# Substitutions in a nanobody against a HicB family antitoxin

The starting design is a 125-residue nanobody that sits with CDR2 against its target's strands and CDR3 across a neighboring loop and helix. The target is a type II toxin-antitoxin system HicB family antitoxin from Gammaproteobacteria.

Target sequence: MNSNILKHKGQVGSIEHDLDRGLLYGKLLFINDLVTYEAENLRALEQEFRVSVDEYLADCAAMGIEPNKPFKGSFNIRIGRELHKKLALKAAGEGLGLNEAVQLAVERFVVGEERY

Starting nanobody: DVQLVESGGGLVQPGGSLRLSCAASGFTSSLYNMGWFRQAPGKEREFIGAINLKYGIVYYAISERGRFTISRDNSKNTLYLQMNSLRPEDTAVYYCAASTRPSAISTTPYYYDYWGQGTLVTVSS

In silico complex, binder last:
Amino acid sequence: MNSNILKHKGQVGSIEHDLDRGLLYGKLLFINDLVTYEAENLRALEQEFRVSVDEYLADCAAMGIEPNKPFKGSFNIRIGRELHKKLALKAAGEGLGLNEAVQLAVERFVVGEERY
Amino acid sequence: DVQLVESGGGLVQPGGSLRLSCAASGFTSSLYNMGWFRQAPGKEREFIGAINLKYGIVYYAISERGRFTISRDNSKNTLYLQMNSLRPEDTAVYYCAASTRPSAISTTPYYYDYWGQGTLVTVSS
Repeated sequence: MNSNILKHKGQVGSIEHDLDRGLLYGKLLFINDLVTYEAENLRALEQEFRVSVDEYLADCAAMGIEPNKPFKGSFNIRIGRELHKKLALKAAGEGLGLNEAVQLAVERFVVGEERY
Repeated sequence: DVQLVESGGGLVQPGGSLRLSCAASGFTSSLYNMGWFRQAPGKEREFIGAINLKYGIVYYAISERGRFTISRDNSKNTLYLQMNSLRPEDTAVYYCAASTRPSAISTTPYYYDYWGQGTLVTVSS
């Protein structure tokens, strides 16, 4: 399975391509800054990604800033009226609160597909 | 040393367009990234976008939603900011910045070693 995510030292980054230029690039995900990396092939991109993570973490430490601030376990979603209605009715029929039903659905997506 | 000089600022009506230029001189071969920031009165300097000079890939950090375009000439010594559909809230001093760090783009001013003096853009009727 093809993954568009790189991982190093608890940080994750994207894999993007620019076919017209023959380049790969990406950025660290889920951080409150923009940290990017670019390369001409995937092996080189992975190396640039790891360097970028190491530098980001070092810079955070030097400035007294904690990396990875956005994961609080709460977020707003927009799933459209019809899906929202179907979810609410199904949850009610199963004796679940809406938050509980969403949590179960998210757990299934994160764990049950084995594509990550 | 590197010097950056912005130009092209001025008064423009809402909905108008303006192109800013940033001329780089001196030891420009040491530069890895160049970018644009802006600072509205009473606010902190805000990242607009930057270009990786080696590969020419442009990154945008604010929600300009396609109104702003960063480009450069083939010499890589002049950076441009094309601003379209301007709004009064775009009124600010616009700064060009450049970095000698091999790592790529950052939205934090700390990572940029060279700055221009700024060019004022006023969007008003």

Numbering is sequential along each chain, without an antibody scheme. In CDR2, N52, Y55, I57 and Y59 gather around target E38. In CDR3, residues 104 to 108 lie along target D33 to T36, while R101, S103, Y110 and Y111 meet the target helix bearing E55, D59 and M63.

All structures and outcomes here are computed, and none has been confirmed by experiment. Each mutant is compared with the parent sequence, meaning the best design up to that point.

## Y55G + T107R

Binder Y55 rests on target L23, E38 and E40, while binder T107 hydrogen-bonds to target D33 and touches L34. Is Y55G + T107R a better binder, a worse one or equivalent?

It is predicted to be far worse. No reliable pose emerges, so the new contacts are unknown. Losing a ring and crowding the target loop could both contribute.

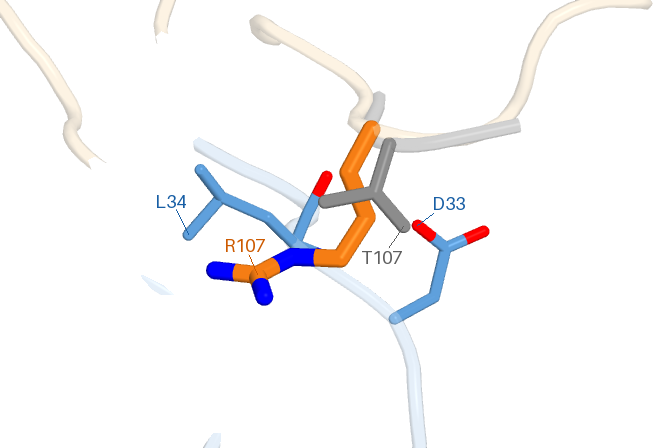
T107R is overlaid on the parent's pose, with the old side chain gray, the new one orange, and target D33 and L34 blue. In every panel, a dashed line is a polar contact in that particular model; a bond that most other predictions lack is treated as absent in the text.

## Y55R + R101N

Binder Y55 covers target L23, E38 and E40, and binder R101 forms a salt bridge with target D59. Does Y55R + R101N improve binding?

No, predicted binding falls sharply, and the nanobody cannot be placed with confidence. Neutral asparagine cannot keep a salt bridge, though either substitution may be responsible.

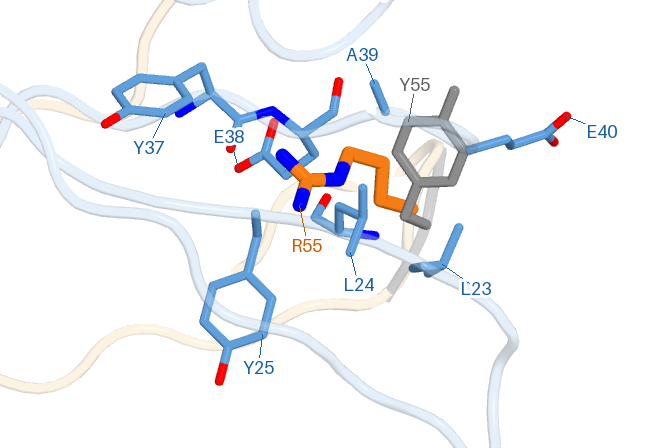
Y55R is overlaid on the parent's pose near target L23, E38 and E40.

## T107S

Binder T107, in CDR3, hydrogen-bonds to target D33 and leans on L34. How does T107S fare against the parent sequence?

It fares better in the prediction and is carried forward. S107 still touches target L34 and trades the D33 bonds for hydrogen bonds to the L34 backbone, through both its own backbone and its hydroxyl. Binder I105 loses target L34, and binder T108 its bond to target D33. Removing a methyl group probably lets the two backbones pair more closely.

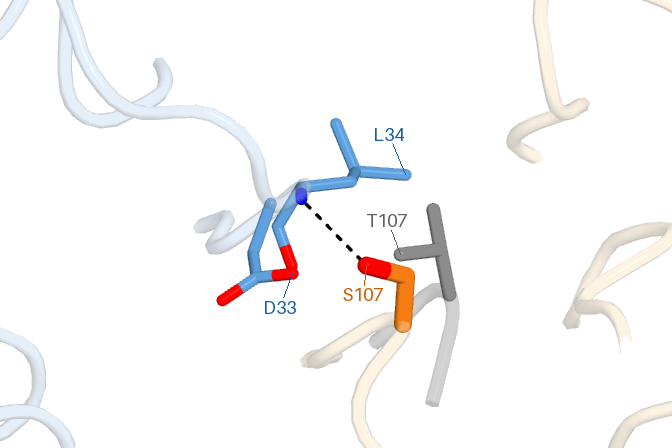
T107S is shown beside target D33 and L34.

## I105L

Binder I105, in CDR3, holds target T36 through backbone hydrogen bonds. Would the nanobody hold on more firmly with I105L?

No, it is expected to hold about as firmly, and isoleucine stays. L105 keeps the backbone pairing with target T36 but loses the other bond, while binder Y55 and G56 gain backbone bonds to target R21. An equally sized aliphatic side chain seems acceptable here.

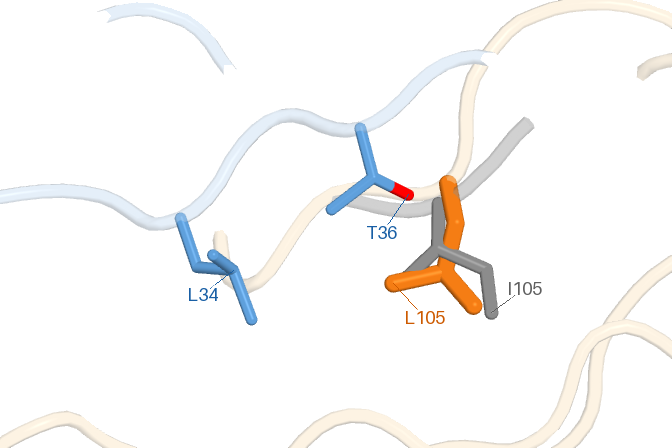
I105L is shown with target L34 and T36.

## A104G

Binder A104, in CDR3, only grazes target T36. Does A104G make a better, worse or equivalent binder?

It makes a better one by prediction and joins the parent sequence. G104 lightly brushes target T36, Y37 and E38. Binder I105 regains target L34, and binder Y55 and G56 make backbone bonds to target R21, although Y55 leaves target E40. Glycine's own contacts explain little, but its flexibility may help the neighbors settle.

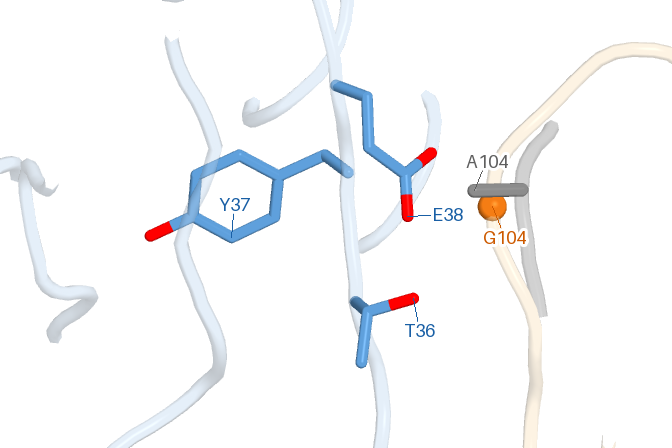
A104G is shown against target T36, Y37 and E38.

## R101V

Binder R101, in CDR3, now forms salt bridges with target E55 and D59. Does R101V strengthen binding?

No, modelled binding weakens. V101 merely rests against target E55, binder S103 loses its bond to that residue, and the CDR2 bonds to target R21 disappear. This acidic helix face probably calls for a positive charge.

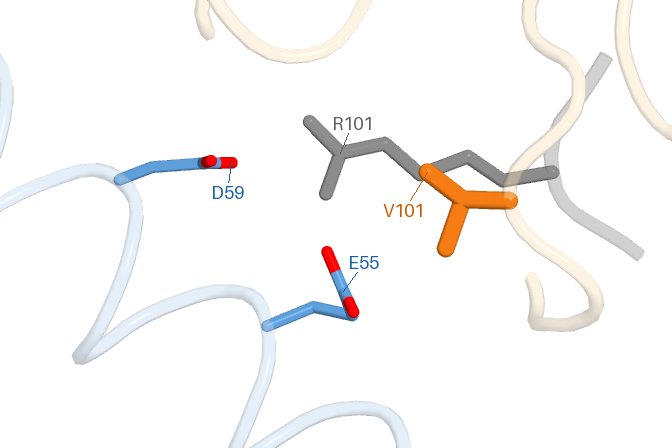
R101V is shown facing target E55 and D59.

## S107R

Binder S107 touches target L34 and hydrogen-bonds to its backbone. How does S107R compare with the parent sequence?

It is predicted to fare far worse. R107 lies against target D33 and L34 and makes a backbone bond to D33, but the L34 hydrogen bonds are gone and no salt bridge forms. Arginine's bulk likely prevents the close approach that serine allows.

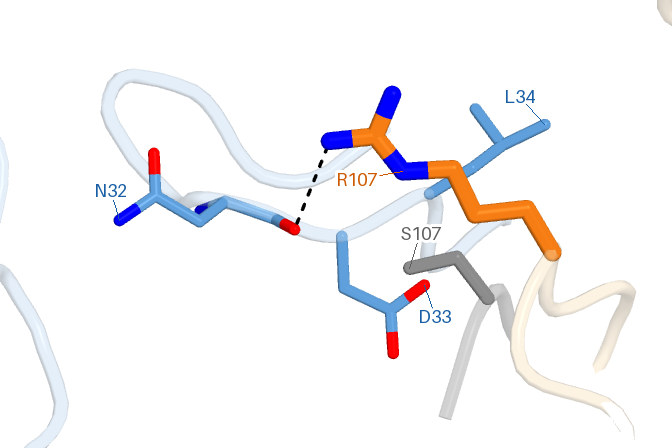
S107R is shown beside target N32, D33 and L34.

## Y59R

Binder Y59, in CDR2, lies on target T36 and E38 and hydrogen-bonds to the latter. Would Y59R give a firmer hold?

No, the computed hold is looser. R59 contacts target Y25 and T36 without pairing with E38. Binder N52 also loses its bond to target E38, and the bonds to target R21 go. Tyrosine's rigid ring may position a hydrogen-bond donor in a way that flexible arginine does not.

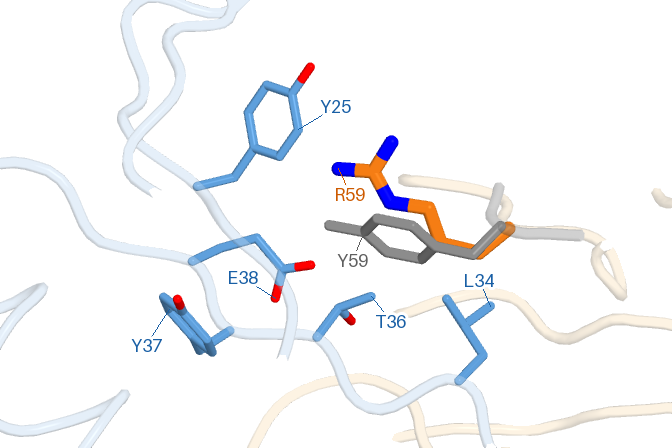
Y59R is shown with target Y25, T36 and E38.

## Y55R + Y59L

Binder Y55 touches target L23 and E38 and makes a backbone bond to R21, while binder Y59 meets target T36 and E38. Is Y55R + Y59L better, worse or equivalent?

It is far worse in the prediction. R55 gains a salt bridge with target E38 but loses the R21 bond, and L59 sits on target L34 and T36, away from E38. The new charge pair apparently cannot replace what the two tyrosines supply.

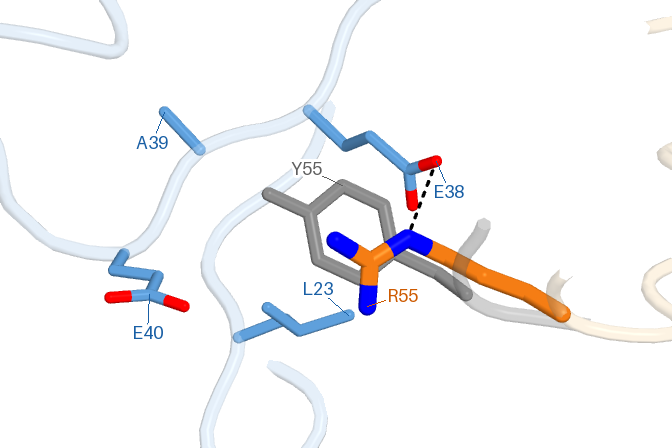
Y55R is shown near target L23, E38, A39 and E40.

## T108D

Binder T108, in CDR3, rests against target M63. Does T108D help the nanobody bind?

No, predicted binding drops steeply. D108 makes a backbone bond to target D33, but it also brings its negative charge close to that aspartate. Repulsion between the carboxylates is the likely cost.

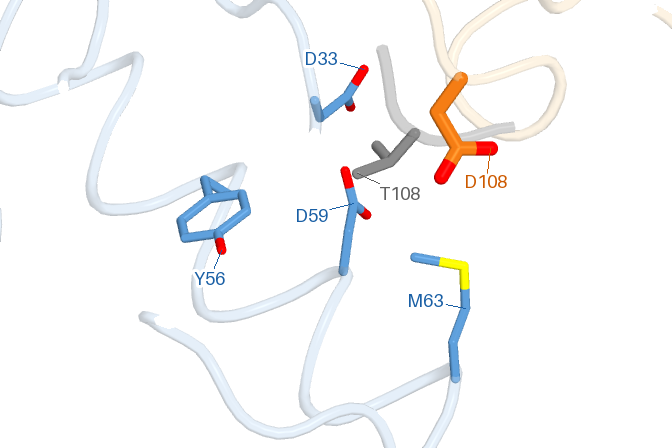
T108D is shown among target D33, Y56, D59 and M63.

## R101Y + I105Q

Binder R101 pairs with target E55 and D59, while binder I105 contacts target L34 and bonds to T36. How does R101Y + I105Q fare?

It fares far worse by computation, with no dependable pose. Removing a charge and making a hydrophobic position polar may each weaken CDR3's hold, but their shares cannot be separated.

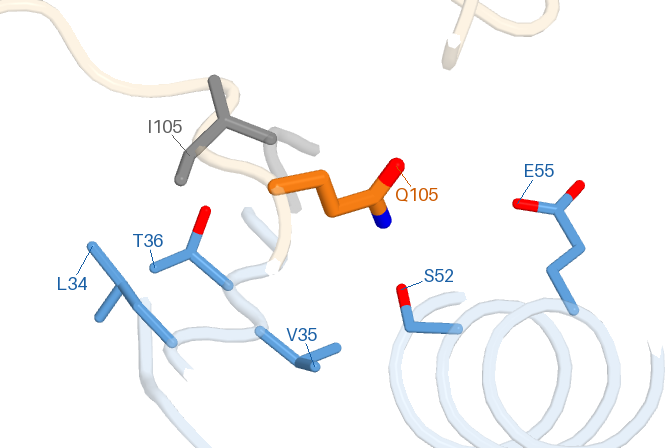
I105Q is shown with target L34, V35 and T36.

## Y55G + Y110E

The ring of binder Y55 covers target L23 and E38, and binder Y110, in CDR3, lies on target D59, A62 and M63. Would Y55G + Y110E grip more firmly?

No, the expected grip is much weaker. G55 keeps only the backbone bond to target R21, and binder N52 loses its bond to target E38. E110 stays against target D59 and M63 but loses A62. Lost aromatic surface and an added acid beside an acidic helix are both plausible causes.

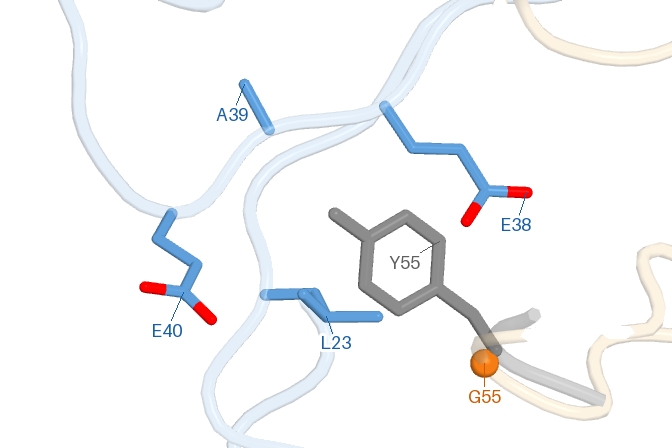
Y55G is shown beside target L23, E38, A39 and E40.

## T108N + Y111V

In CDR3, T108 contacts target M63, and Y111 now only skims target E55 and D59. Is T108N + Y111V a better, worse or equivalent binder?

It is a better predicted binder, and both substitutions enter the parent sequence. N108 just reaches target D33 and M63, and V111 just reaches target D59. These faint contacts do not explain the gain, and neither substitution can be credited alone.

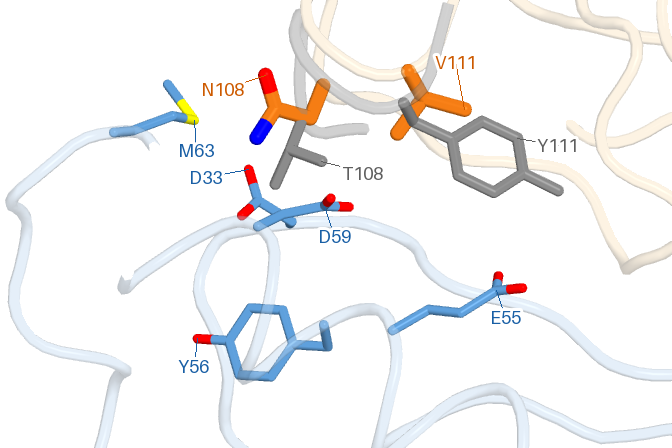
T108N + Y111V is shown with target D33, E55, D59 and M63.

## I105V + N108P

Binder I105 lies on target L34 and T36 and pairs with the T36 backbone, while binder N108 grazes target D33 and M63. Does I105V + N108P raise affinity?

No, predicted affinity goes down. V105 shifts to target V35 and Y56 and loses the T36 bonds, P108 makes no lasting contact, and binder R101 loses its bridge to target E55. Proline's constrained backbone, the shorter valine or both may reshape CDR3.

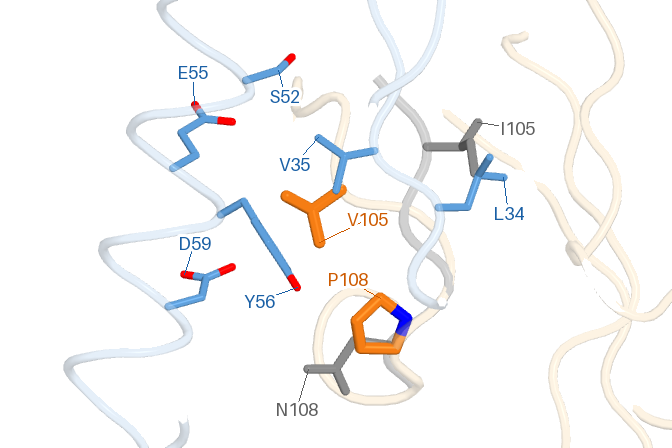
I105V + N108P is shown near target L34, V35 and Y56, with the parent overlaid on the mutant's pose.

## I105F

Binder I105 combines contact with target L34 and T36 with backbone bonds to T36. How does I105F measure up to the parent sequence?

It is modelled to fare worse. F105 keeps both contacts and the backbone pairing but loses the other bond to target T36. Leucine loses that bond in an earlier parent without penalty, so the ring's size or shape is the likelier problem.

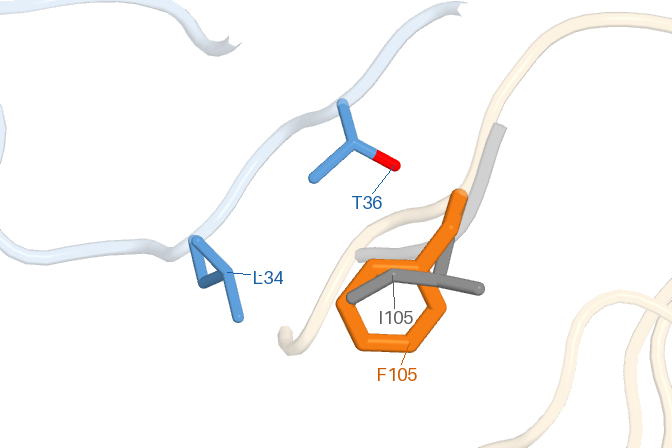
I105F is shown against target L34 and T36.

## R101K

Binder R101 spans target E55 and D59 with salt bridges. With R101K, would the nanobody hold more tightly?

No, it is predicted to hold less tightly. K101 bridges only to target D59, and binder I105 slips off target L34. Charge alone seems insufficient, probably because arginine's broad guanidinium group reaches both acids more easily than lysine's amine.

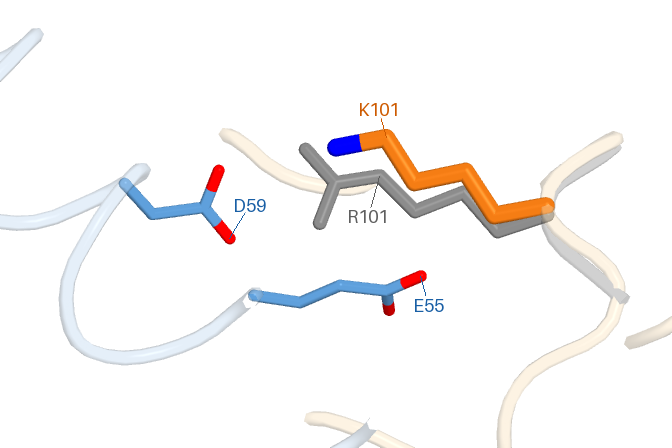
R101K is shown facing target E55 and D59.

## N108F

Binder N108 makes only glancing contact with target D33 and M63. Is N108F better, worse or equivalent?

It is about equivalent in the prediction, so asparagine remains. F108 spreads over target D33, Y56, D59, C60, M63 and I65, while binder Y59 replaces I105 against target L34. The ring fits, but the cost of covering acidic groups may offset the added contact.

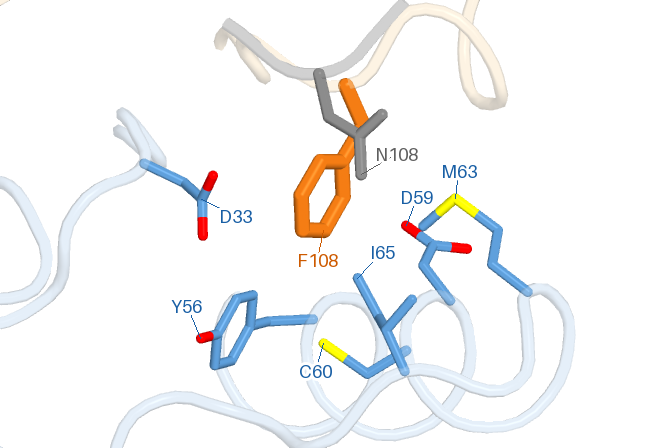
N108F is shown among target D33, Y56, D59, C60, M63 and I65.

## I57F + S107V

Binder I57, in CDR2, rests on target R21 and L23, and binder S107 bonds to the backbone of target L34. Does I57F + S107V improve binding?

No, computed binding is far weaker. F57 leaves target R21 and contacts D18, L23, Y25 and E38. V107 keeps the backbone pairing with target L34 and gains contact with D33, but has no hydroxyl to donate a bond. This fits a preference for serine at 107, although the larger ring at 57 could also be responsible.

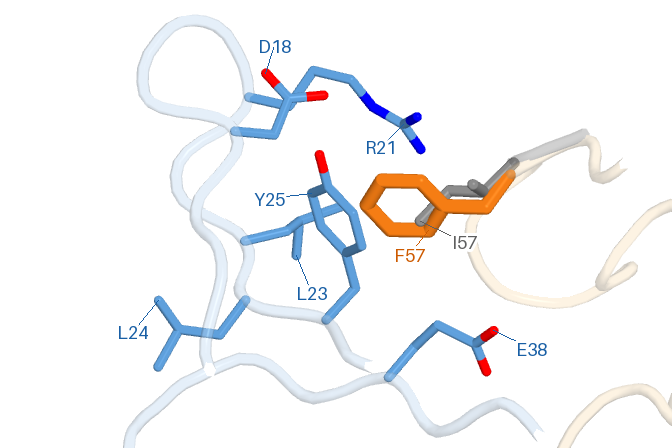
I57F is shown with target D18, R21, L23, Y25 and E38.

## A104G + T107S + T108N + Y111V

The best design overall carries these four substitutions. It is predicted to bind far better than the starting design, and its interface is modelled with confidence.

Final nanobody: DVQLVESGGGLVQPGGSLRLSCAASGFTSSLYNMGWFRQAPGKEREFIGAINLKYGIVYYAISERGRFTISRDNSKNTLYLQMNSLRPEDTAVYYCAASTRPSGISSNPYVYDYWGQGTLVTVSS

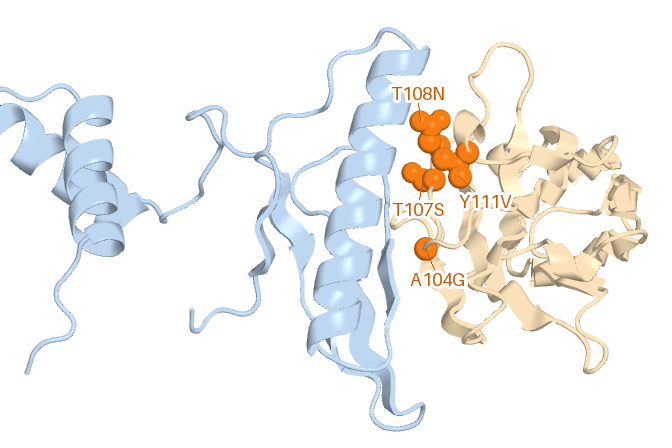
The whole final complex is shown with the target pale blue, the binder pale orange and the side chains that differ from the start as orange spheres.

## What this target wants from a binder

Along target L34 to T36, the predictions favor a CDR3 that comes close enough to pair backbones. That means glycine at binder position 104, a medium aliphatic side chain such as isoleucine at 105, and serine's small hydroxyl-bearing side chain at 107. Framework F47 also covers target L34.

On the helix, they favor arginine at binder position 101 to engage both target E55 and D59, with binder S103 bonding to E55 and binder Y110 lying over target A62 and M63. Around target E38, they favor keeping binder N52, Y55 and Y59, with I57 nearby on target R21 and L23. The evidence for binder Y55, I57 and Y110 is less direct, since they change only in double mutants, and F47, N52 and S103 are never varied.

The predictions argue against bulk at binder position 107, phenylalanine at 105, valine or lysine at 101, and arginine at 59. Binder position 108 accepts neutral side chains as different as asparagine and phenylalanine, but a negative charge there, next to target D33, is best avoided.